# Fitting a nanobody to a DUF427 protein

The starting design is a nanobody that lies against a bacterial DUF427 domain-containing protein, using part of its framework as well as its three binding loops, the CDRs.

Target sequence: MARAVWNGQVIAESDVTEVVDGNHYFPPASLKREFFKPSAMTSVCGWKGTAEYLSIEVDGKVNVDAAWYYATPKEKAANIKDHVAFWKGVTVEATAGQIAKDSGASGVCSPDSSSQGD

Starting nanobody: QVQLQESGGGLVQAGGSLRLSCAASGSIDDNMRVGWYRQAPGKQRELLASIVSAVRKNYADSVKDRFTISRDNAKNTVYLQINSLKPEDTAVYYCNSGTWTDSGGLVIYWGQGTQVTVSS

Predicted structure:
Amino acid sequence: MARAVWNGQVIAESDVTEVVDGNHYFPPASLKREFFKPSAMTSVCGWKGTAEYLSIEVDGKVNVDAAWYYATPKEKAANIKDHVAFWKGVTVEATAGQIAKDSGASGVCSPDSSSQGD
Amino acid sequence: QVQLQESGGGLVQAGGSLRLSCAASGSIDDNMRVGWYRQAPGKQRELLASIVSAVRKNYADSVKDRFTISRDNAKNTVYLQINSLKPEDTAVYYCNSGTWTDSGGLVIYWGQGTQVTVSS
């Protein structure tokens, strides 16, 4: 069981996540739609591919680009295609039993700073 | 539920231009993200441009000076203008959009693609 929590609300919840580079990647079906807004932000990871972003909005507060996913992952990251990970103060609560599927490729990528004003 | 259909591809000479269309059968909310991608044979599908509303646009560095994304809400269509075409732009071009199911989950829908072939 994994839960993503921001501003007092559970915004995603799943019994199964993929754990890659220490990030829980939630199945896209597990996201609670009312909390997510689209974004045009992208970033590039050398071994995972191009990350695309969502913003989070809870009770009128917005966490810009606080979620990312890979719609076109490279081969070694195929297990996380369209799965969503979180940063920028989103808390991920998880219990035992998650299976990490890190491929061990050429390093760790995290989203870049969201200093762009989207 | 949204269905996407690309059109506007074809054979064009190097230095030429095409306007690709991504038409939706369902409503494309101005706040829905639409992305344009391409995939050459044997290569990974790559993001070229994305649009959220009329003003929030992003481009891959490789195409930012030649490609322009826009949308026409009255026609439920997102366009990709591709200029100064080179043989290396030869690929199948796809659009996608994210939508939310009745149960609340996110689903990414892809079109079937349109072929662009650039001759030297």

Residues are numbered sequentially along each chain, not by an antibody scheme. In CDR1, Arg33 forms a salt bridge with target Glu52. CDR2 rests on the target loop from Pro38 to Thr42, CDR3 sets Trp100 against target Leu31, Arg33 and Phe36, and framework residues gather around target Thr72.

All structures and binding outcomes here are computational estimates, and none has been measured. Each mutant is built from the best design so far and compared with it.

## CDR1 and CDR2 around target Pro38

In which direction do V52I, T101V and G105K together push predicted binding? Sharply downward. Binder Val52 originally packs against target Pro38, Ser39 and Ala40, Thr101 makes a backbone hydrogen bond to target Arg33, and Gly105 grazes the surface. The mutant cannot be placed reliably, and no one substitution can be blamed.

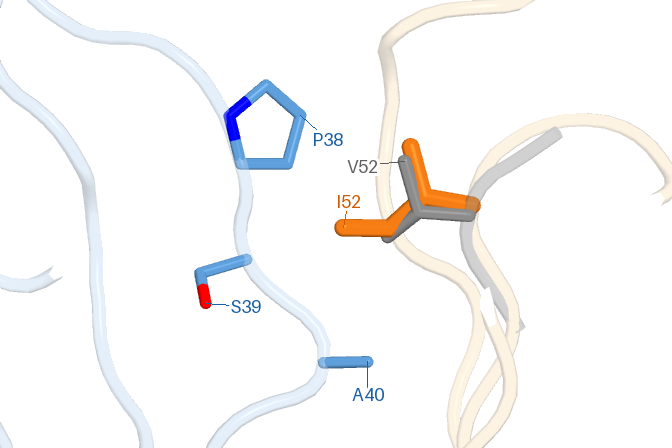
V52I beside target Pro38, Ser39 and Ala40, with the old side chain gray, the new one orange and target residues blue. Here and below, any dashes link polar atoms that lie close in one sampled model; the text counts only contacts that most of the models share.

Does V52T alone make a better or a worse binder? A much worse one, by prediction. Threonine keeps valine's branched shape but brings a hydroxyl to the same target loop. No dependable pose emerges, so contacts cannot explain the loss.

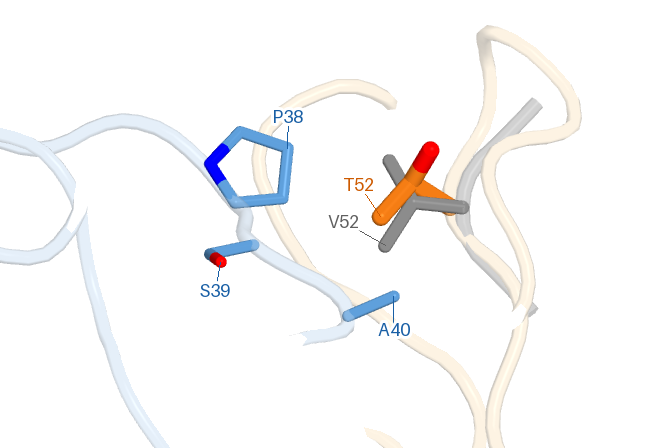
V52T beside target Pro38, Ser39 and Ala40.

Is N31K deleterious to modelled binding? Yes, it is. Binder Asn31 only brushes target Pro38, and with the longer, charged lysine the complex becomes too uncertain to show a cause. The starting design remains the best so far.

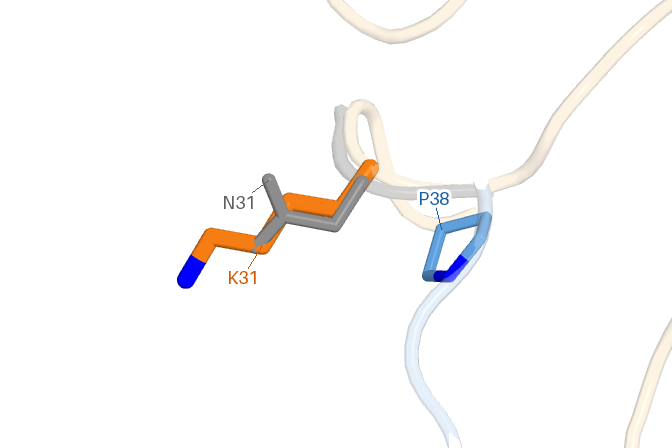
N31K near target Pro38.

Which way does R33K move predicted binding? Strongly upward, and the substitution is carried forward. Lysine keeps the salt bridge to target Glu52 and adds hydrogen bonds to the target's Ser39 backbone and Tyr69. Its compact charged tip may fit here better than arginine's broad one. The gain comes even though binder Leu47 leaves target Thr42 and binder Ser50 loses its hydrogen bond to target Ala40.

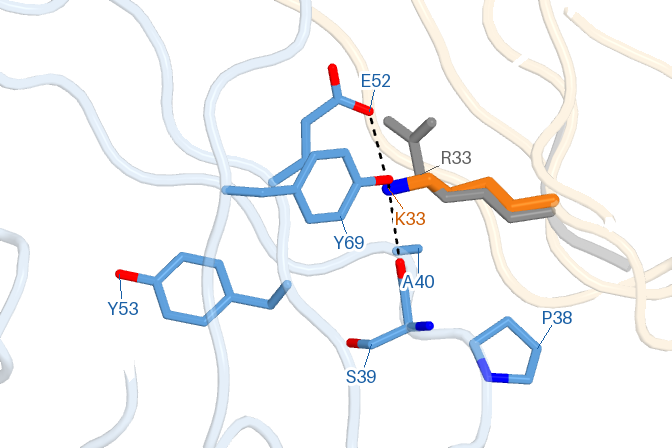
R33K among target Pro38, Ser39, Ala40, Glu52, Tyr53 and Tyr69.

## Packing across the three loops

Do R56Q, G104L and L106I improve the binder or weaken it? They are predicted to weaken it greatly. Binder Gln56 gains packing and a hydrogen bond at target Ala40, while Leu104 makes only glancing contact. Ile106 loses leucine's packing and backbone hydrogen bond with target Pro28, and binder Trp100 parts from target Leu31. A loosened CDR3 may outweigh the gains in CDR2.

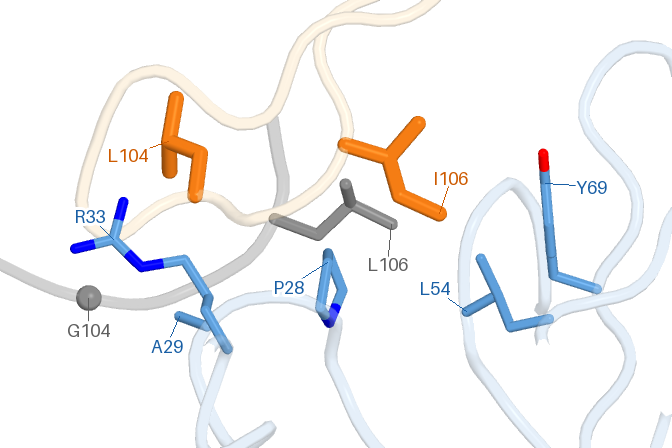
L106I and G104L with target Pro28, Ala29, Arg33, Leu54 and Tyr69.

Are M32L, V52T and A54D harmful to computed binding? No, they are advantageous, and all three are kept. Binder Leu32 packs against target Pro38 and Leu54, where methionine had no lasting contact. Thr52 covers the same residues as valine, and Asp54 hardly reaches the target. Binder Arg56 and Asn58 gain hydrogen bonds to the target backbone, while Lys33 trades its bonds to target Ser39 and Tyr69 for packing against Glu52.

V52T alone was unfavorable, so its effect appears to depend on its neighbors. The new leucine is a plausible help, but it is not isolated here.

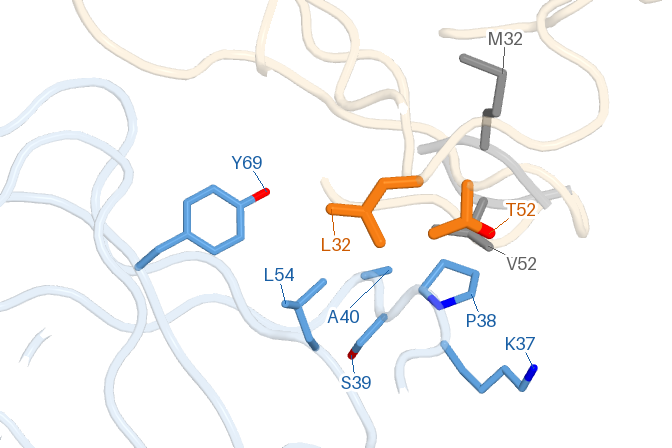
V52T and M32L with target Lys37, Pro38, Ser39, Ala40, Leu54 and Tyr69.

Where do L32V, T52L and W100F take predicted binding? Downward. Binder Leu52 and Phe100 retain their predecessors' partners, but the shorter Val32 loses target Leu54 and only skims Pro38. Binder Arg56 also loses its hydrogen bond. Reduced reach at position 32 may contribute, and a new salt bridge from binder Asp102 to target Arg33 does not rescue the mutant.

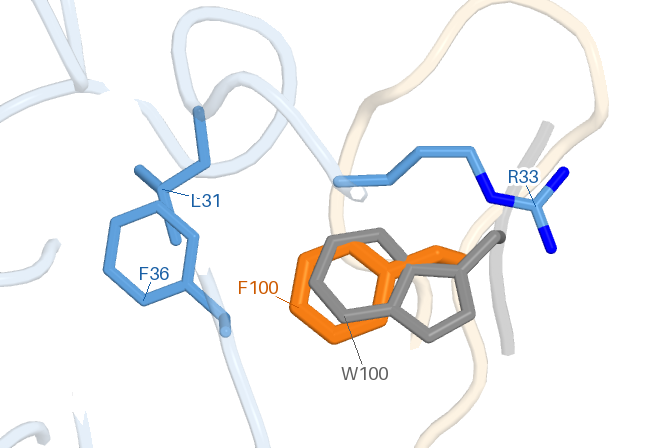
W100F against target Leu31, Arg33 and Phe36.

Is the binder better or worse with I108V? Worse, in the model. Binder Ile108 lies against target Tyr69 and Asp82, whereas valine, one carbon smaller, reaches only Asp82. Binder Leu106 also loses target Leu31, suggesting that this patch needs to be well filled.

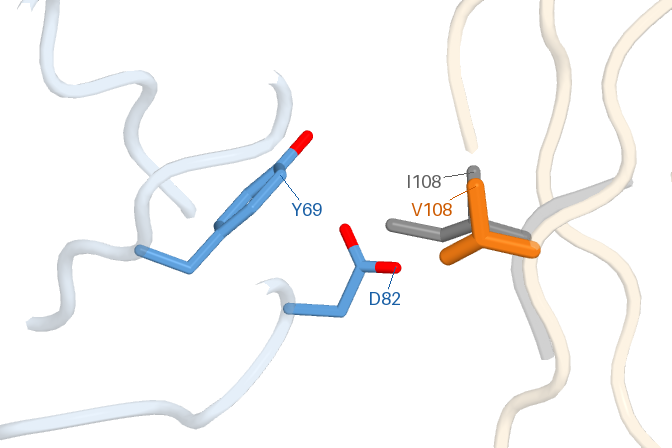
I108V with target Tyr69 and Asp82.

## The target's Pro38 to Thr42 loop and its surroundings

Does N58D damage predicted binding? Yes, severely. Aspartate still touches target Ala40 and hydrogen-bonds to Thr42, but the bond to the Ala40 backbone disappears. Asparagine's amide can donate a hydrogen to a backbone carbonyl and a carboxylate cannot, which probably accounts for the loss.

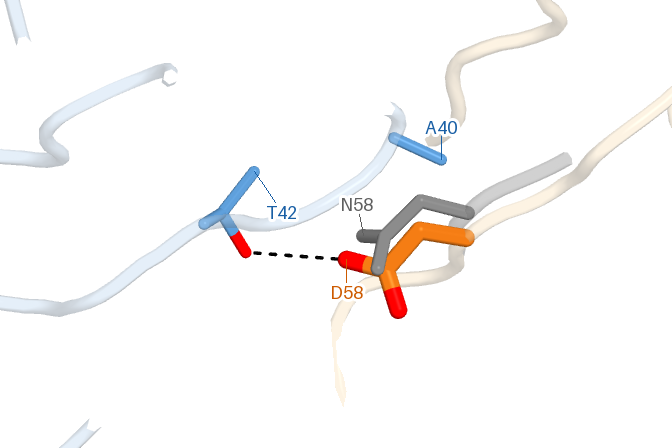
N58D with target Ala40 and Thr42.

In which direction do K33I, R56T and N58F send modelled binding? Far downward. They replace the binder's salt bridge to target Glu52 and the side chains that bond to the target backbone at Pro38 and Ala40. Losing these polar anchors together is a likely cause, though there is no trustworthy pose to confirm it.

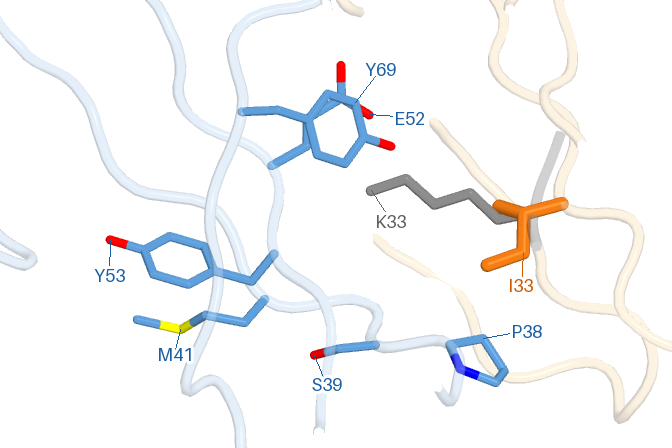
K33I laid onto the earlier design's pose, with target Pro38, Ser39, Met41, Glu52, Tyr53 and Tyr69.

Do S53L, G104H and G105S yield a stronger or a weaker binder? A far weaker one is predicted, with no settled placement. Beforehand, binder Ser53 and Gly105 touch the target lightly, and Gly104 bonds backbone to backbone with target Arg33. Glycine permits turns that other residues resist, so CDR3 may be distorted, although S53L could also be responsible.

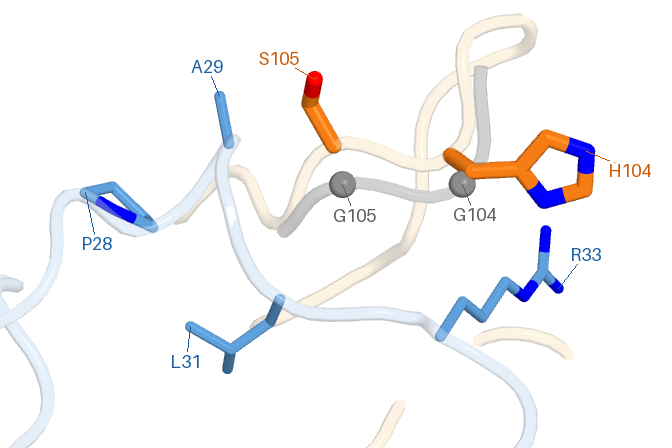
G104H and G105S near target Pro28, Ala29, Leu31 and Arg33.

Is L32K detrimental to computed binding? Yes, greatly. Lysine gives up leucine's packing against target Pro38 and Leu54, retaining just a faint touch on Pro38. Farther away, binder Leu106 loses target Leu31 and binder Trp110 loses target Ala71. The nonpolar surface facing position 32 seems poorly suited to a charge.

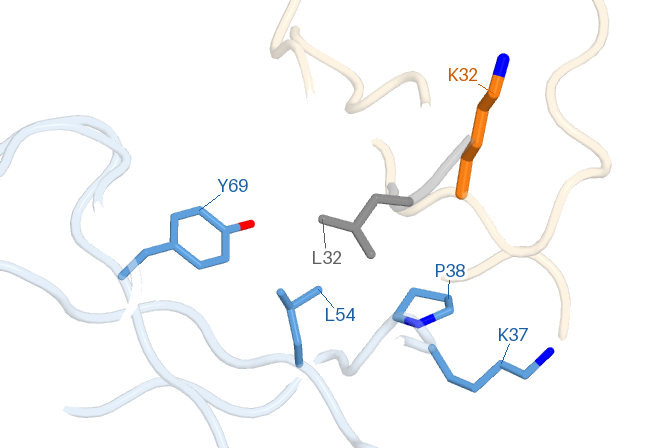
L32K with target Lys37, Pro38, Leu54 and Tyr69.

Which way does T52N shift predicted binding? Steeply downward. Binder Thr52 sits against target Pro38, Ser39 and Ala40, while the asparagine mutant finds no convincing pose. A longer, more polar side chain may fit poorly there, but that remains an inference.

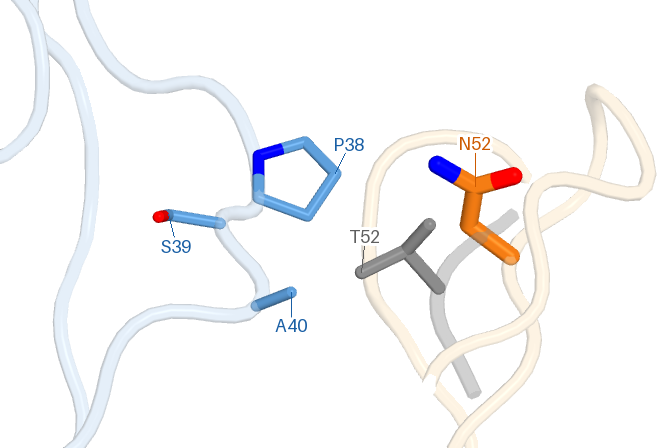
T52N beside target Pro38, Ser39 and Ala40.

Do R56I and W100Q leave the binder better or worse? Much worse, by prediction. Isoleucine cannot reproduce arginine's side-chain hydrogen bonding, here to the target's Pro38 backbone, and glutamine lacks the broad ring that covers target Leu31, Arg33 and Phe36. Either loss could matter, and the mutant's placement is unresolved.

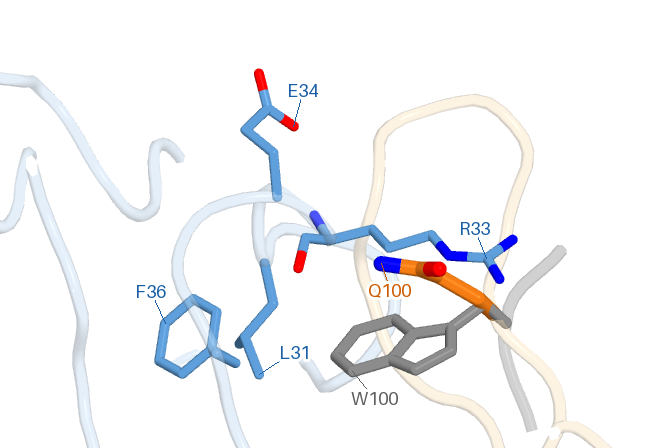
W100Q laid onto the earlier design's pose, with target Leu31, Arg33, Glu34 and Phe36.

Is K57V deleterious to expected binding? No, it is about neutral, and it is not kept. Both side chains scarcely meet target Ala40, which may explain why such different chemistry matters so little.

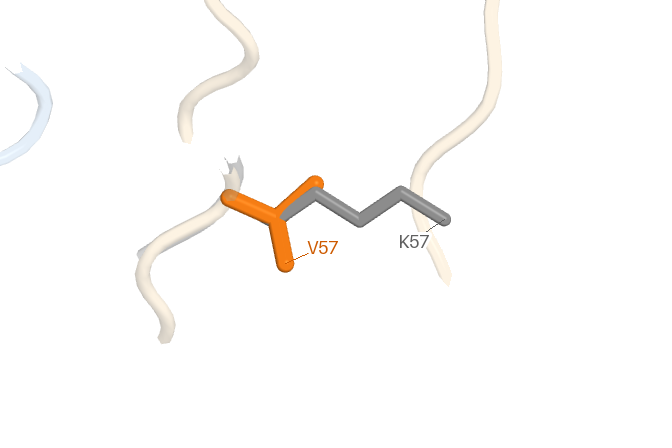
K57V, with no target residue close enough to be drawn.

## CDR3 and the patch around target Pro28

In which direction do D102S and L106F push predicted binding? Upward, and both are carried forward. Binder position 102 has no steady target contact before or after. Phe106 preserves leucine's backbone bond to target Pro28 and its packing against Pro28 and Leu31, then extends to target Tyr69 and Val84. Binder Ile108 also gains target Ala71. The ring plausibly fills this hydrophobic patch more completely, though a contribution from D102S cannot be excluded.

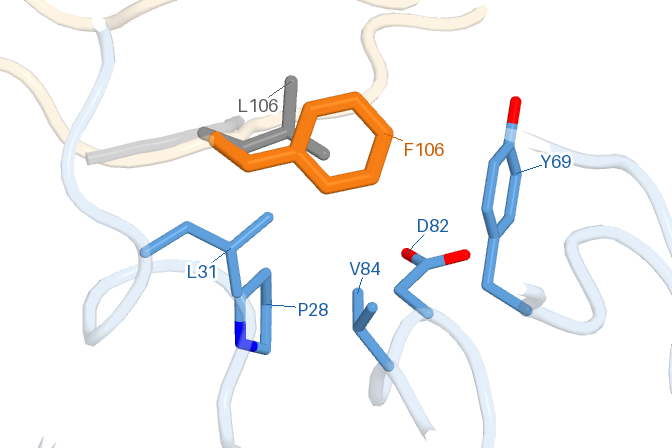
L106F among target Pro28, Leu31, Tyr69, Asp82 and Val84.

Do D54S, N58E and F106W make a better or a worse binder? A far worse one in the model, without a reliable pose. Binder Asp54 is peripheral, but glutamate cannot donate Asn58's hydrogen bond to target Ala40, and tryptophan may overfill the space that Phe106 occupies. These effects cannot be separated.

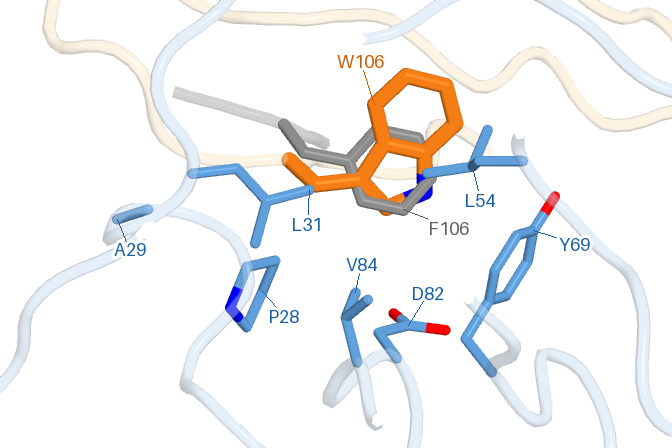
F106W laid onto the earlier design's pose, with target Pro28, Ala29, Leu31, Leu54, Tyr69, Asp82 and Val84.

## The whole interface

The best design overall carries M32L, R33K, V52T, A54D, D102S and L106F. Its interface is modelled with confidence, and it is predicted to bind far better than the start.

Final nanobody: QVQLQESGGGLVQAGGSLRLSCAASGSIDDNLKVGWYRQAPGKQRELLASITSDVRKNYADSVKDRFTISRDNAKNTVYLQINSLKPEDTAVYYCNSGTWTSSGGFVIYWGQGTQVTVSS

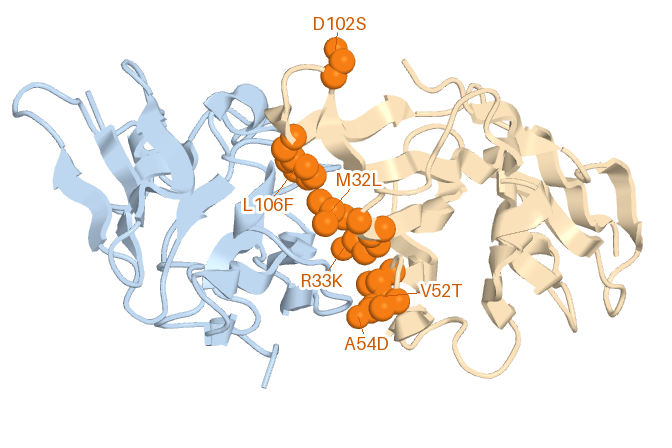
The final complex, with the target pale blue, the binder pale orange and side chains that differ from the start as orange spheres.

In CDR1 and CDR2, the predictions favor Lys33 for the salt bridge to target Glu52 and Asn58 as a hydrogen-bond donor to the target's Ala40 backbone, each supported by a single substitution. Around target Pro38, they favor a binder with nonpolar Leu32, accompanied by Thr52 and Arg56, although threonine's value depends on context.

In CDR3, they favor generous hydrophobic packing: Trp100 against target Leu31, Arg33 and Phe36, Phe106 reaching target Tyr69 and Val84, and isoleucine over valine at 108. The evidence for positions 100 and 106 comes only from combined substitutions. Framework Tyr37, Arg45 and Trp110 surround target Thr72, but their replacement is untested.

The predictions argue against lysine at binder position 31 or 32, an acid at 58 and asparagine at 52. They also suggest caution with Gly104 and Gly105, since every mutant that replaces either, always alongside other changes, is expected to bind far worse.